Engineer: One arginine stands out on this target, a bacterial LacI/GalR-like sensor domain. It puts a positive charge at the edge of an otherwise oily helical surface, next to a more polar strand and loops. Here are the target and the 72-residue minibinder we start from.

Target: MFTPHPLHDVDHEHLIYHSTQRFLEAGHRRIAIMNPPEFLNYTGLRLRGYRRVFADAGLQVDPDLIHNSALSFETGCESMNRFLKLDSPPTAFIAPGVSSALGMLNALQNANLQLGVDVGLIAFEGTRFLGFNSPGISAYHASLEEAGEQLCSLLLRRLGGEPAMALQRVKNAEYRDRGSG

Starting binder: MSEIDKLLDEYLDIVKEAAENKDEKIVKVLKEMLDSITSNSYFNDGEDYDADVKLLKKAVKAAKKLIKLKNQ

The predicted pose of the binder on its target:
Amino acid sequence: MFTPHPLHDVDHEHLIYHSTQRFLEAGHRRIAIMNPPEFLNYTGLRLRGYRRVFADAGLQVDPDLIHNSALSFETGCESMNRFLKLDSPPTAFIAPGVSSALGMLNALQNANLQLGVDVGLIAFEGTRFLGFNSPGISAYHASLEEAGEQLCSLLLRRLGGEPAMALQRVKNAEYRDRGSG
Amino acid sequence: MSEIDKLLDEYLDIVKEAAENKDEKIVKVLKEMLDSITSNSYFNDGEDYDADVKLLKKAVKAAKKLIKLKNQ
């Protein structure tokens, strides 16, 4: 997807498609996704990936399993508690980023649910921080430091006169299995 | 006030200065640069504060350079 400004980001549709498909292949059926607010362009890309997995499998999407919210530890806790209160709670969860993933994990622990045993959790991360938690959280990884360096390079080229449409870079994140996926 | 908030305010002051000088091309580029940073998935998660600060410092420096070159 092109933006009216320089872009360096991951393929969010691909990331969520494969996160969701991993959970289906592992036998999960009710898979929850927490997302950032709808006004962010990449939220729509993530939801498209999620919905496409269910469509390819001939399954219906339950809108109660989708929650868009501001990104924080606290909203991660709230989002997980919301999912756990459903009449038929999900067994697999996709977190939008590190802060929300840690909040979701905290809520799981408060509910006495063991990550990697009772429920699955896959997140997106720009550092390897989720690998140093106890328990570890499986994540799609794309280096935040590298992304910052590449974006700065694109911004300098924009200042030099290159059009924003020529400064669009999208890459795949790499899966890190830490036992919760 | 966080260092990120301070840097965003500093950047926006530069945008305001360019707008007061009626330099519409500079204002457009400065807004594009800000949009590139603030719409990024990494920035919106806030996962690595130091990396975000570093990126914003570079953006402020570039914005100041753009204004300085135009005024010469």

Analyst: The arginine is target Arg158. Binder helix 2 runs past it, the loop after that helix reaches the target's strand and loops, and helix 3 lies along target helix residues such as Leu144 and Cys152. All structures and outcomes here are computed from predicted interfaces; none has been measured.

Engineer: Binder Glu32, on helix 2, forms a salt bridge with target Arg158. What does p.Glu32Ala do?

Analyst: It is a far poorer predicted binder, so the start remains the current lead. Alanine has no charge to pair with Arg158, which probably matters here. The model no longer places the binder reliably, so no new contacts can be read.

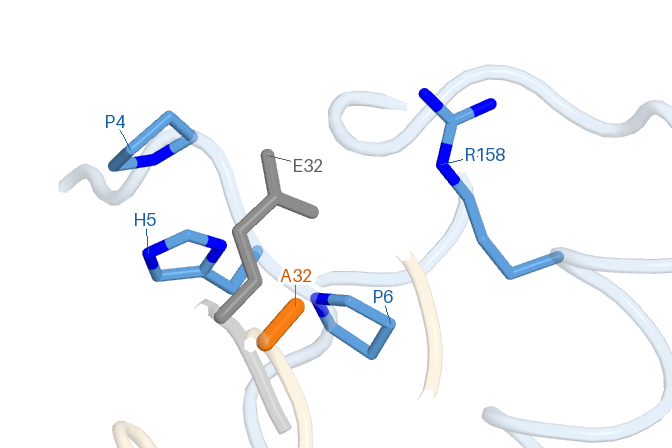
Close-up of p.Glu32Ala, with the old side chain gray, the new one orange and target residues Pro4, His5, Pro6 and Arg158 blue. Throughout, dashed lines are the polar contacts of just the one model drawn; the text counts only contacts that most of the models share.

Engineer: One turn of thought along the same helix, Met33 rests against target Leu155 and Leu159. What about p.Met33Phe?

Analyst: This variant is predicted to bind better and becomes the current lead. Phe33 lies against target Leu151 and Leu155 instead. A broad aromatic ring probably suits this oily patch better than methionine's slimmer chain.

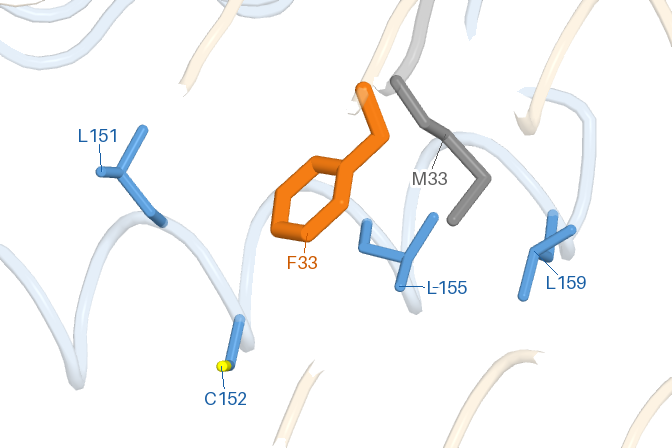
Close-up of p.Met33Phe beside target Leu151, Cys152, Leu155 and Leu159.

Engineer: Next come four mutations together: p.Lys25Phe and p.Asp35Tyr on helix 2, p.Asn40Ser in the loop, and p.Leu55Ile on helix 3.

Analyst: The combination is favored by the calculation and becomes the current lead. Lys25 has no steady target contact, whereas Phe25 covers target Leu159. Residue 35 stays against His5 as tyrosine. Ser40 gives up a hydrogen bond to the backbone of His8, and residue 55 moves from Gly148 to Leu151 as the whole pose shifts. The added oily contact at position 25 may help, but nothing here isolates it.

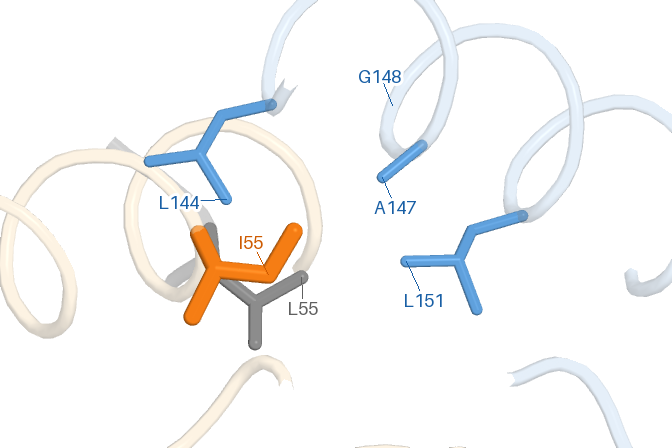
Close-up of p.Leu55Ile near target Leu144, Ala147, Gly148 and Leu151, with the old binder laid onto the new pose.

Engineer: Another group: p.Ile26Val on helix 2, p.Asp48Tyr in the loop, and p.Ile55Val and p.Lys58Arg on helix 3.

Analyst: Together they make a poorer predicted binder, and the current lead stays. Tyr48 actually gains contacts, reaching target Gly126, Thr127 and Leu144 as well as Val98. Arg58 trades a salt bridge with Glu145 for one with Glu149, Val55 returns to Gly148, and Val26 still only grazes Leu159. The contacts don't settle which change costs the most; a longer contact list is no guarantee of a better prediction.

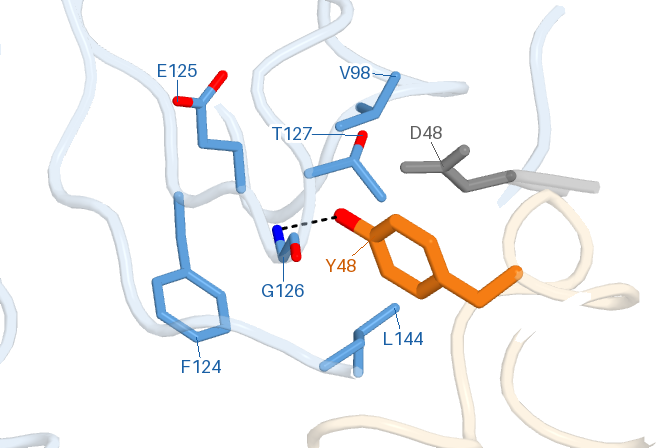
Close-up of p.Asp48Tyr with target Val98, Phe124, Glu125, Gly126, Thr127 and Leu144.

Engineer: Now p.Glu47Leu in the loop, with p.Ala51Pro and p.Lys65Asn on helix 3.

Analyst: This variant is strongly disfavored by the calculation, so the lead is unchanged. Glu47 sits against target Leu71 and Ser72, and its backbone hydrogen-bonds to Ser99; Leu47 merely skims Val98. Residue 51 moves from Gly126 to Leu144, and Asn65 loses a faint touch on Cys152 and Leu156. Proline tends to disrupt helices, so p.Ala51Pro is a plausible culprit, though not an isolated one.

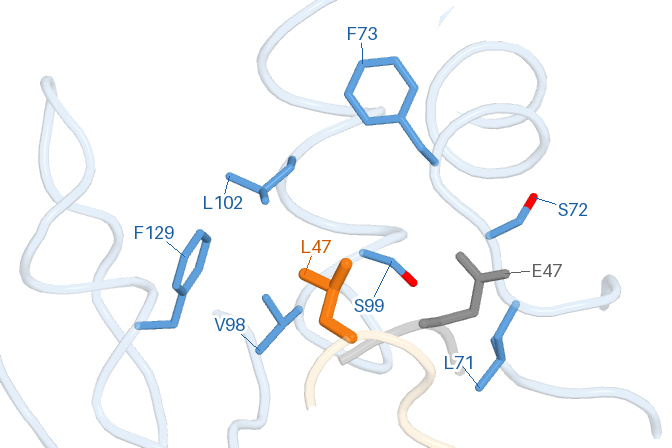
Close-up of p.Glu47Leu with target Leu71, Ser72, Phe73, Val98, Ser99, Leu102 and Phe129.

Engineer: And p.Glu47Leu again, this time with p.Ala62Gly and p.Leu66Ala on helix 3?

Analyst: It is a better predicted binder and the new current lead. Leu47 now nestles against target Pro37, Phe39 and Leu71, a setting that likely suits an oily side chain better than a charged one. Gly62 has only a light touch on Cys152 and Leu155, while Ala66 keeps Leu155 and swaps Leu159 for Leu156. The three mutations share the credit.

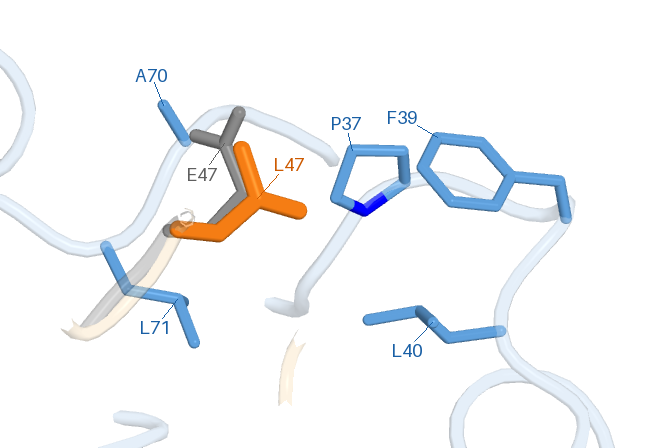
Close-up of p.Glu47Leu with target Pro37, Phe39, Leu40, Ala70 and Leu71, the old binder laid onto the new pose.

Engineer: Binder Tyr42 hydrogen-bonds to target His8 and covers His8, Asp9, Val10, Leu144, Ala147 and Leu151. Consider p.Tyr42Arg with p.Glu32Asp and p.Ser36Ile on helix 2 and p.Ala63Gln on helix 3.

Analyst: The group is expected to be a much weaker binder, and the lead holds. No trustworthy placement emerges, so the new contacts are unknown. At stake are Tyr42's broad contact, Glu32's salt bridge with Arg158 and Ser36's hydrogen bond to the backbone of Pro6; Ala63 only brushes Leu155. Replacing an aromatic ring with a charged chain in a partly oily site may hurt, but the loss can't be assigned.

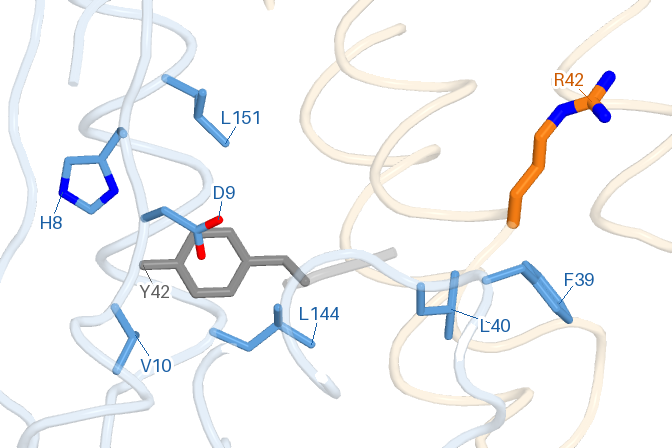
Close-up of p.Tyr42Arg with target His8, Asp9, Val10, Phe39, Leu40, Leu144 and Leu151, the variant laid onto the earlier design's pose.

Engineer: Lys54, on helix 3, lies against target Leu144. What does p.Lys54Tyr change?

Analyst: Almost nothing: it is predicted to bind about equally well, and the current lead is kept. Tyr54 holds Leu144 and adds Glu145, but Lys58 loses its salt bridge with Glu145. Those changes may cancel out.

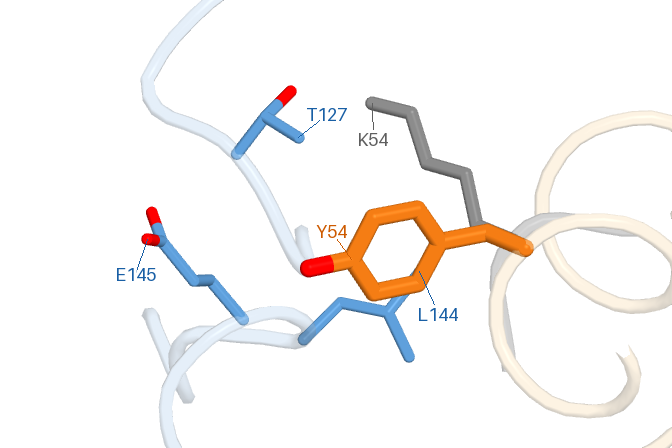
Close-up of p.Lys54Tyr with target Thr127, Leu144 and Glu145.

Engineer: Does p.Lys54Tyr behave differently alongside p.Val15Ile on helix 1 and p.Thr38Lys on helix 2?

Analyst: No, the calculation again sees no real difference, and the lead stays. Residues 15 and 38 have no steady target contact before or after, so they probably have little direct influence. Tyr54 makes the same contacts as before.

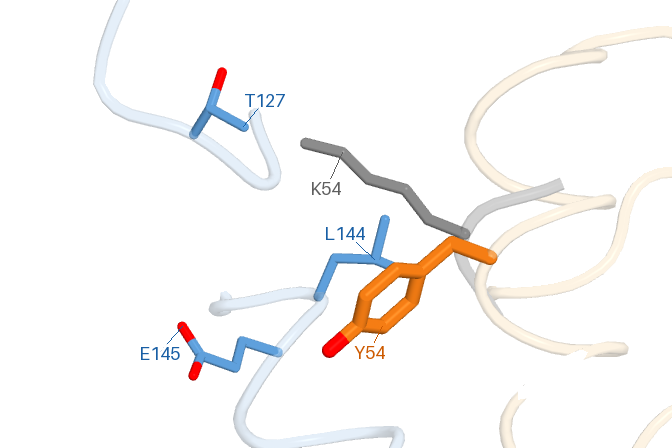
Close-up of p.Lys54Tyr, from the variant with p.Val15Ile and p.Thr38Lys, with target Thr127, Leu144 and Glu145.

Engineer: In the loop, Ser41 hydrogen-bonds to target Asp9 and His12. What about p.Ser41Val?

Analyst: It is predicted to destabilize the complex badly, so the lead is unchanged. Val41 still touches His12 and target Tyr42, and adds Phe124, but the hydrogen bonds to Asp9 and His12 are gone. Valine's side chain can't form them, and that likely outweighs the extra oily contact.

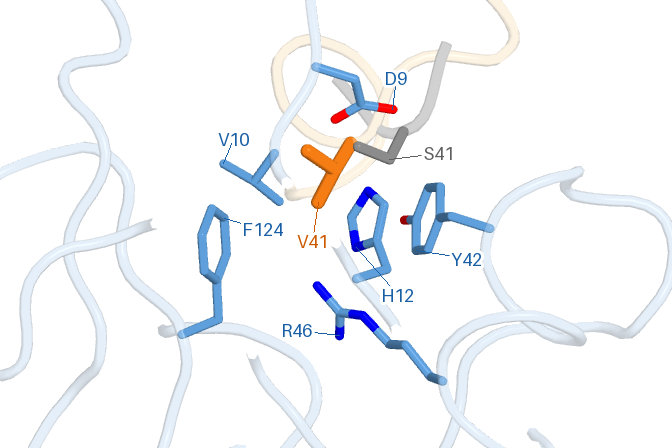
Close-up of p.Ser41Val with target Asp9, Val10, His12, Tyr42, Arg46 and Phe124.

Engineer: Next, p.Ile37Glu on helix 2 with p.Lys54Gly and p.Lys58Glu on helix 3.

Analyst: This is a far poorer predicted binder; the current lead survives. Ile37 rests on target Leu151, Lys54 on Leu144, and Lys58 pairs with Glu145. The variant has no dependable pose. Glu58 would put a negative charge near the negative Glu145, a likely contributor that this group can't isolate.

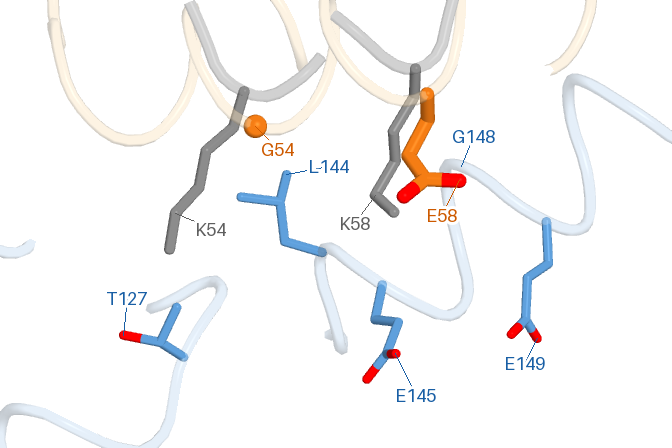
Close-up of p.Lys58Glu and p.Lys54Gly with target Thr127, Leu144, Glu145, Gly148 and Glu149.

Engineer: What if position 33 goes back, as p.Phe33Met, in the current lead?

Analyst: It is predicted to bind worse, so Phe33 stays. Met33 keeps target Leu151 and Leu155 but loses Cys152. As with the forward swap, the aromatic ring seems to cover this patch better.

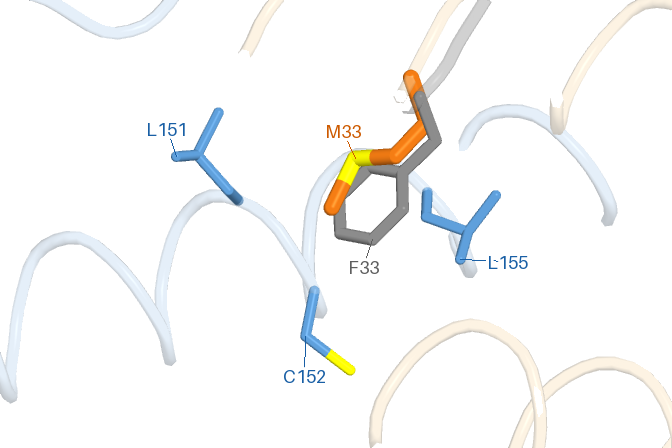
Close-up of p.Phe33Met with target Leu151, Cys152 and Leu155.

Engineer: Now p.Glu32Arg and p.Ser39Arg on helix 2, with p.Tyr42Gln and p.Leu47Ala in the loop.

Analyst: The calculation disfavors this set heavily, and the lead remains. These positions supply the Arg158 salt bridge, a hydrogen bond to His5, Tyr42's broad contact and Leu47's oily one. The model finds no reliable arrangement for the variant. Arg32 would face Arg158 with like charge, probably one problem among several.

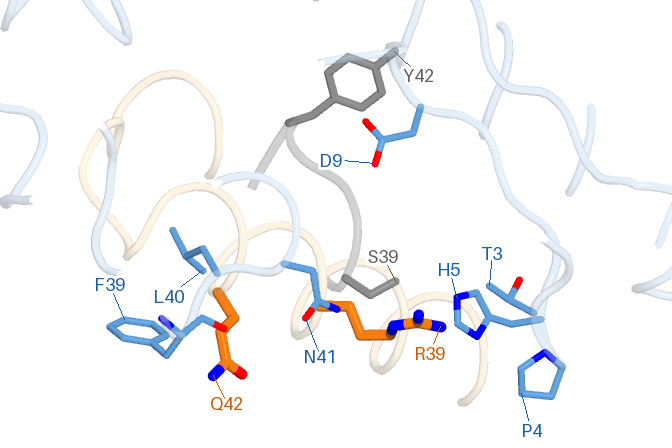
Close-up of p.Tyr42Gln and p.Ser39Arg with target Thr3, Pro4, His5, Asp9, Phe39, Leu40 and Asn41, the variant laid onto the earlier design's pose.

Engineer: Take position 39 alone: p.Ser39Phe?

Analyst: It is expected to be a much weaker binder, and the lead is retained. Ser39 hydrogen-bonds to target His5; Phe39 on the binder finds no steady contact. Its side chain can't hydrogen-bond as serine's does, a likely part of the loss. Nearby, binder Tyr42 also loses its hydrogen bond to His8.

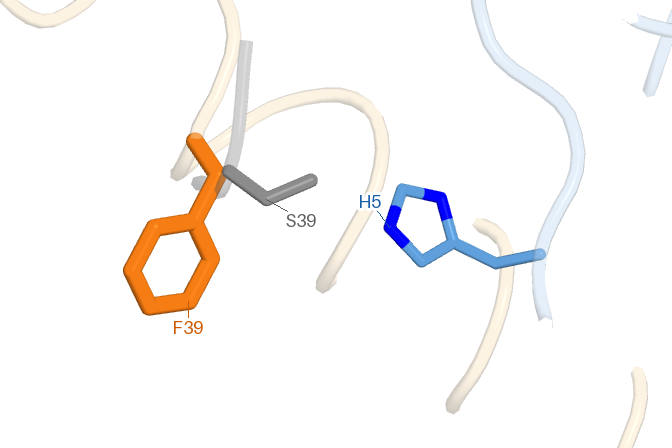
Close-up of p.Ser39Phe with target His5.

Engineer: Asn44, in the loop, touches target Leu40, Tyr42 and Leu71 and hydrogen-bonds to that tyrosine. How does p.Asn44Arg fare?

Analyst: It is a poorer predicted binder, so the current lead stands. Arg44 leans on target Phe124 instead, giving up all of those contacts. The lost hydrogen bond to target Tyr42 probably contributes.

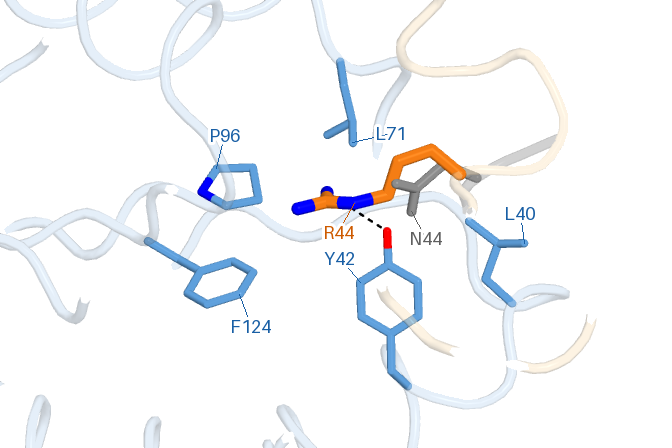
Close-up of p.Asn44Arg with target Leu40, Tyr42, Leu71, Pro96 and Phe124.

Engineer: Then p.Asp45Phe in the loop, paired with p.Asp50Glu on helix 3.

Analyst: The pair is predicted to stabilize the complex greatly and becomes the current lead. Asp45 scarcely meets target Phe39 and Leu40, while Phe45 sits firmly against both. An aromatic ring likely suits that oily pair better than a charged side chain. Residue 50 keeps its negative charge and has no steady contact either way, but its share isn't tested separately.

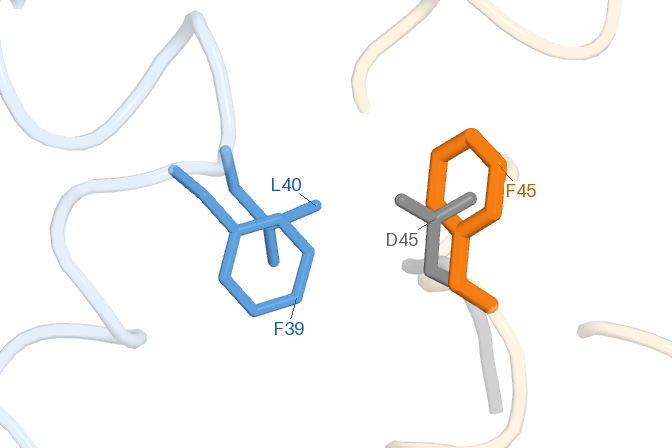
Close-up of p.Asp45Phe with target Phe39 and Leu40.

Engineer: With that in place, try p.Leu47Met, p.Lys54Ser and p.Ala66Phe.

Analyst: They are predicted to bind far worse together, and the lead is unchanged. Met47 keeps most of Leu47's surroundings and adds Leu40, Ser54 barely reaches Leu144, and residue 66 shifts from Leu155 to Leu159. These contacts don't explain so large a drop.

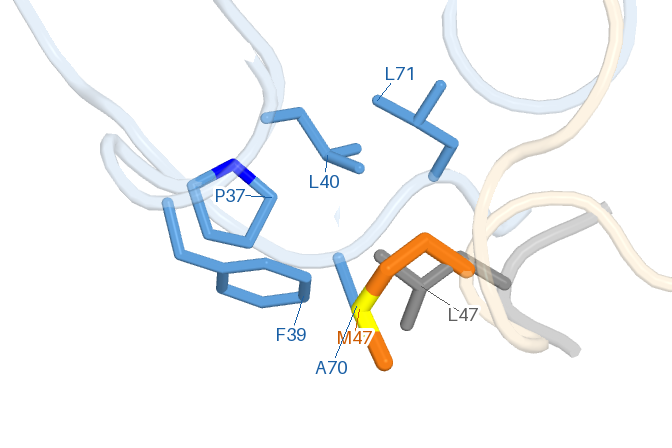
Close-up of p.Leu47Met with target Pro37, Phe39, Leu40, Ala70 and Leu71.

Engineer: And p.Tyr42Met and p.Leu47Phe in the loop, with p.Lys70Arg on helix 3?

Analyst: This variant is also a far poorer predicted binder, so the lead holds. Met42 keeps target Leu144 and Ala147 but loses His8, Asp9, Val10 and Leu151, including the hydrogen bond to His8. Phe47 stays near Pro37, Phe39 and Ala70, and Arg70 exchanges a hydrogen bond to the backbone of Leu159 for contact with its side chain. Losing tyrosine's polar-plus-aromatic character is a likely factor, though not isolated.

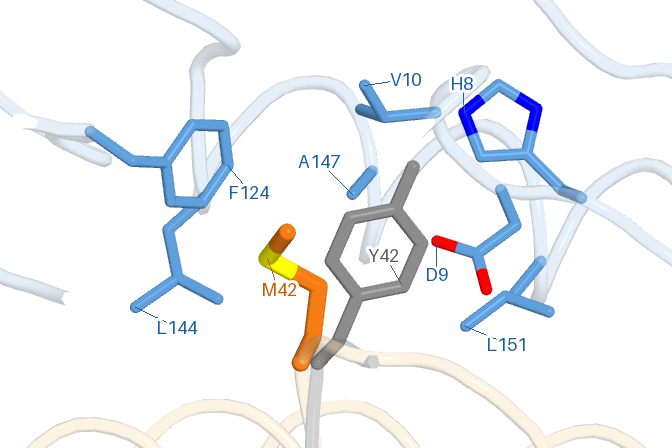
Close-up of p.Tyr42Met with target His8, Asp9, Val10, Phe124, Leu144, Ala147 and Leu151.

Engineer: So which design finishes on top?

Analyst: The one carrying p.Asp45Phe and p.Asp50Glu, on top of the earlier accepted mutations. It is predicted to bind far better than the start.

Final binder: MSEIDKLLDEYLDIVKEAAENKDEFIVKVLKEFLYSITSSSYFNFGLDYEADVKILKKAVKGAKKAIKLKNQ

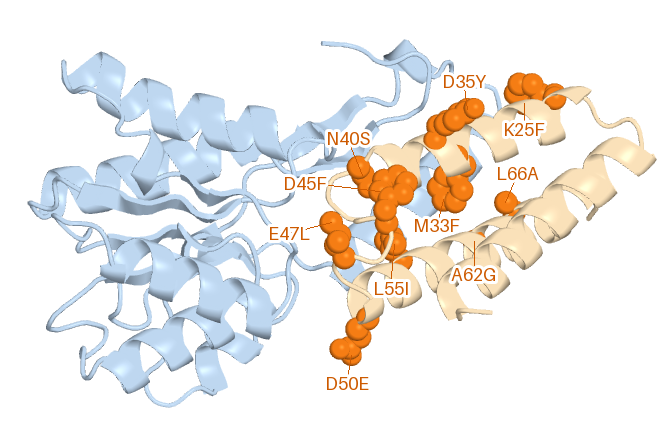
The whole final complex, with the target pale blue, the binder pale orange and the side chains that differ from the start shown as orange spheres.

Engineer: What does this target want from a binder?

Analyst: The predictions favor a negative charge at binder position 32, facing target Arg158; glutamate is the proven choice only within these calculations, and alanine alone is costly. They favor phenylalanine over methionine at 33, against Leu151 and Leu155, in both directions tested. Small polar serines suit 39 and 41, where hydrogen bonds reach His5, Asp9 and His12, and asparagine suits 44, beside target Tyr42.

Tyrosine at 42 looks valuable for joining the polar strand to the oily helix, but its replacements were only tested in groups. The same caution covers leucine at 47 and phenylalanine at 45, which meet the oily loops around Phe39. Position 54 tolerates lysine or tyrosine. The predictions advise against oily replacements for the two serines, and against arginine at 44. More tentatively, they warn against a negative charge at 58, near Glu145, and proline at 51 in helix 3.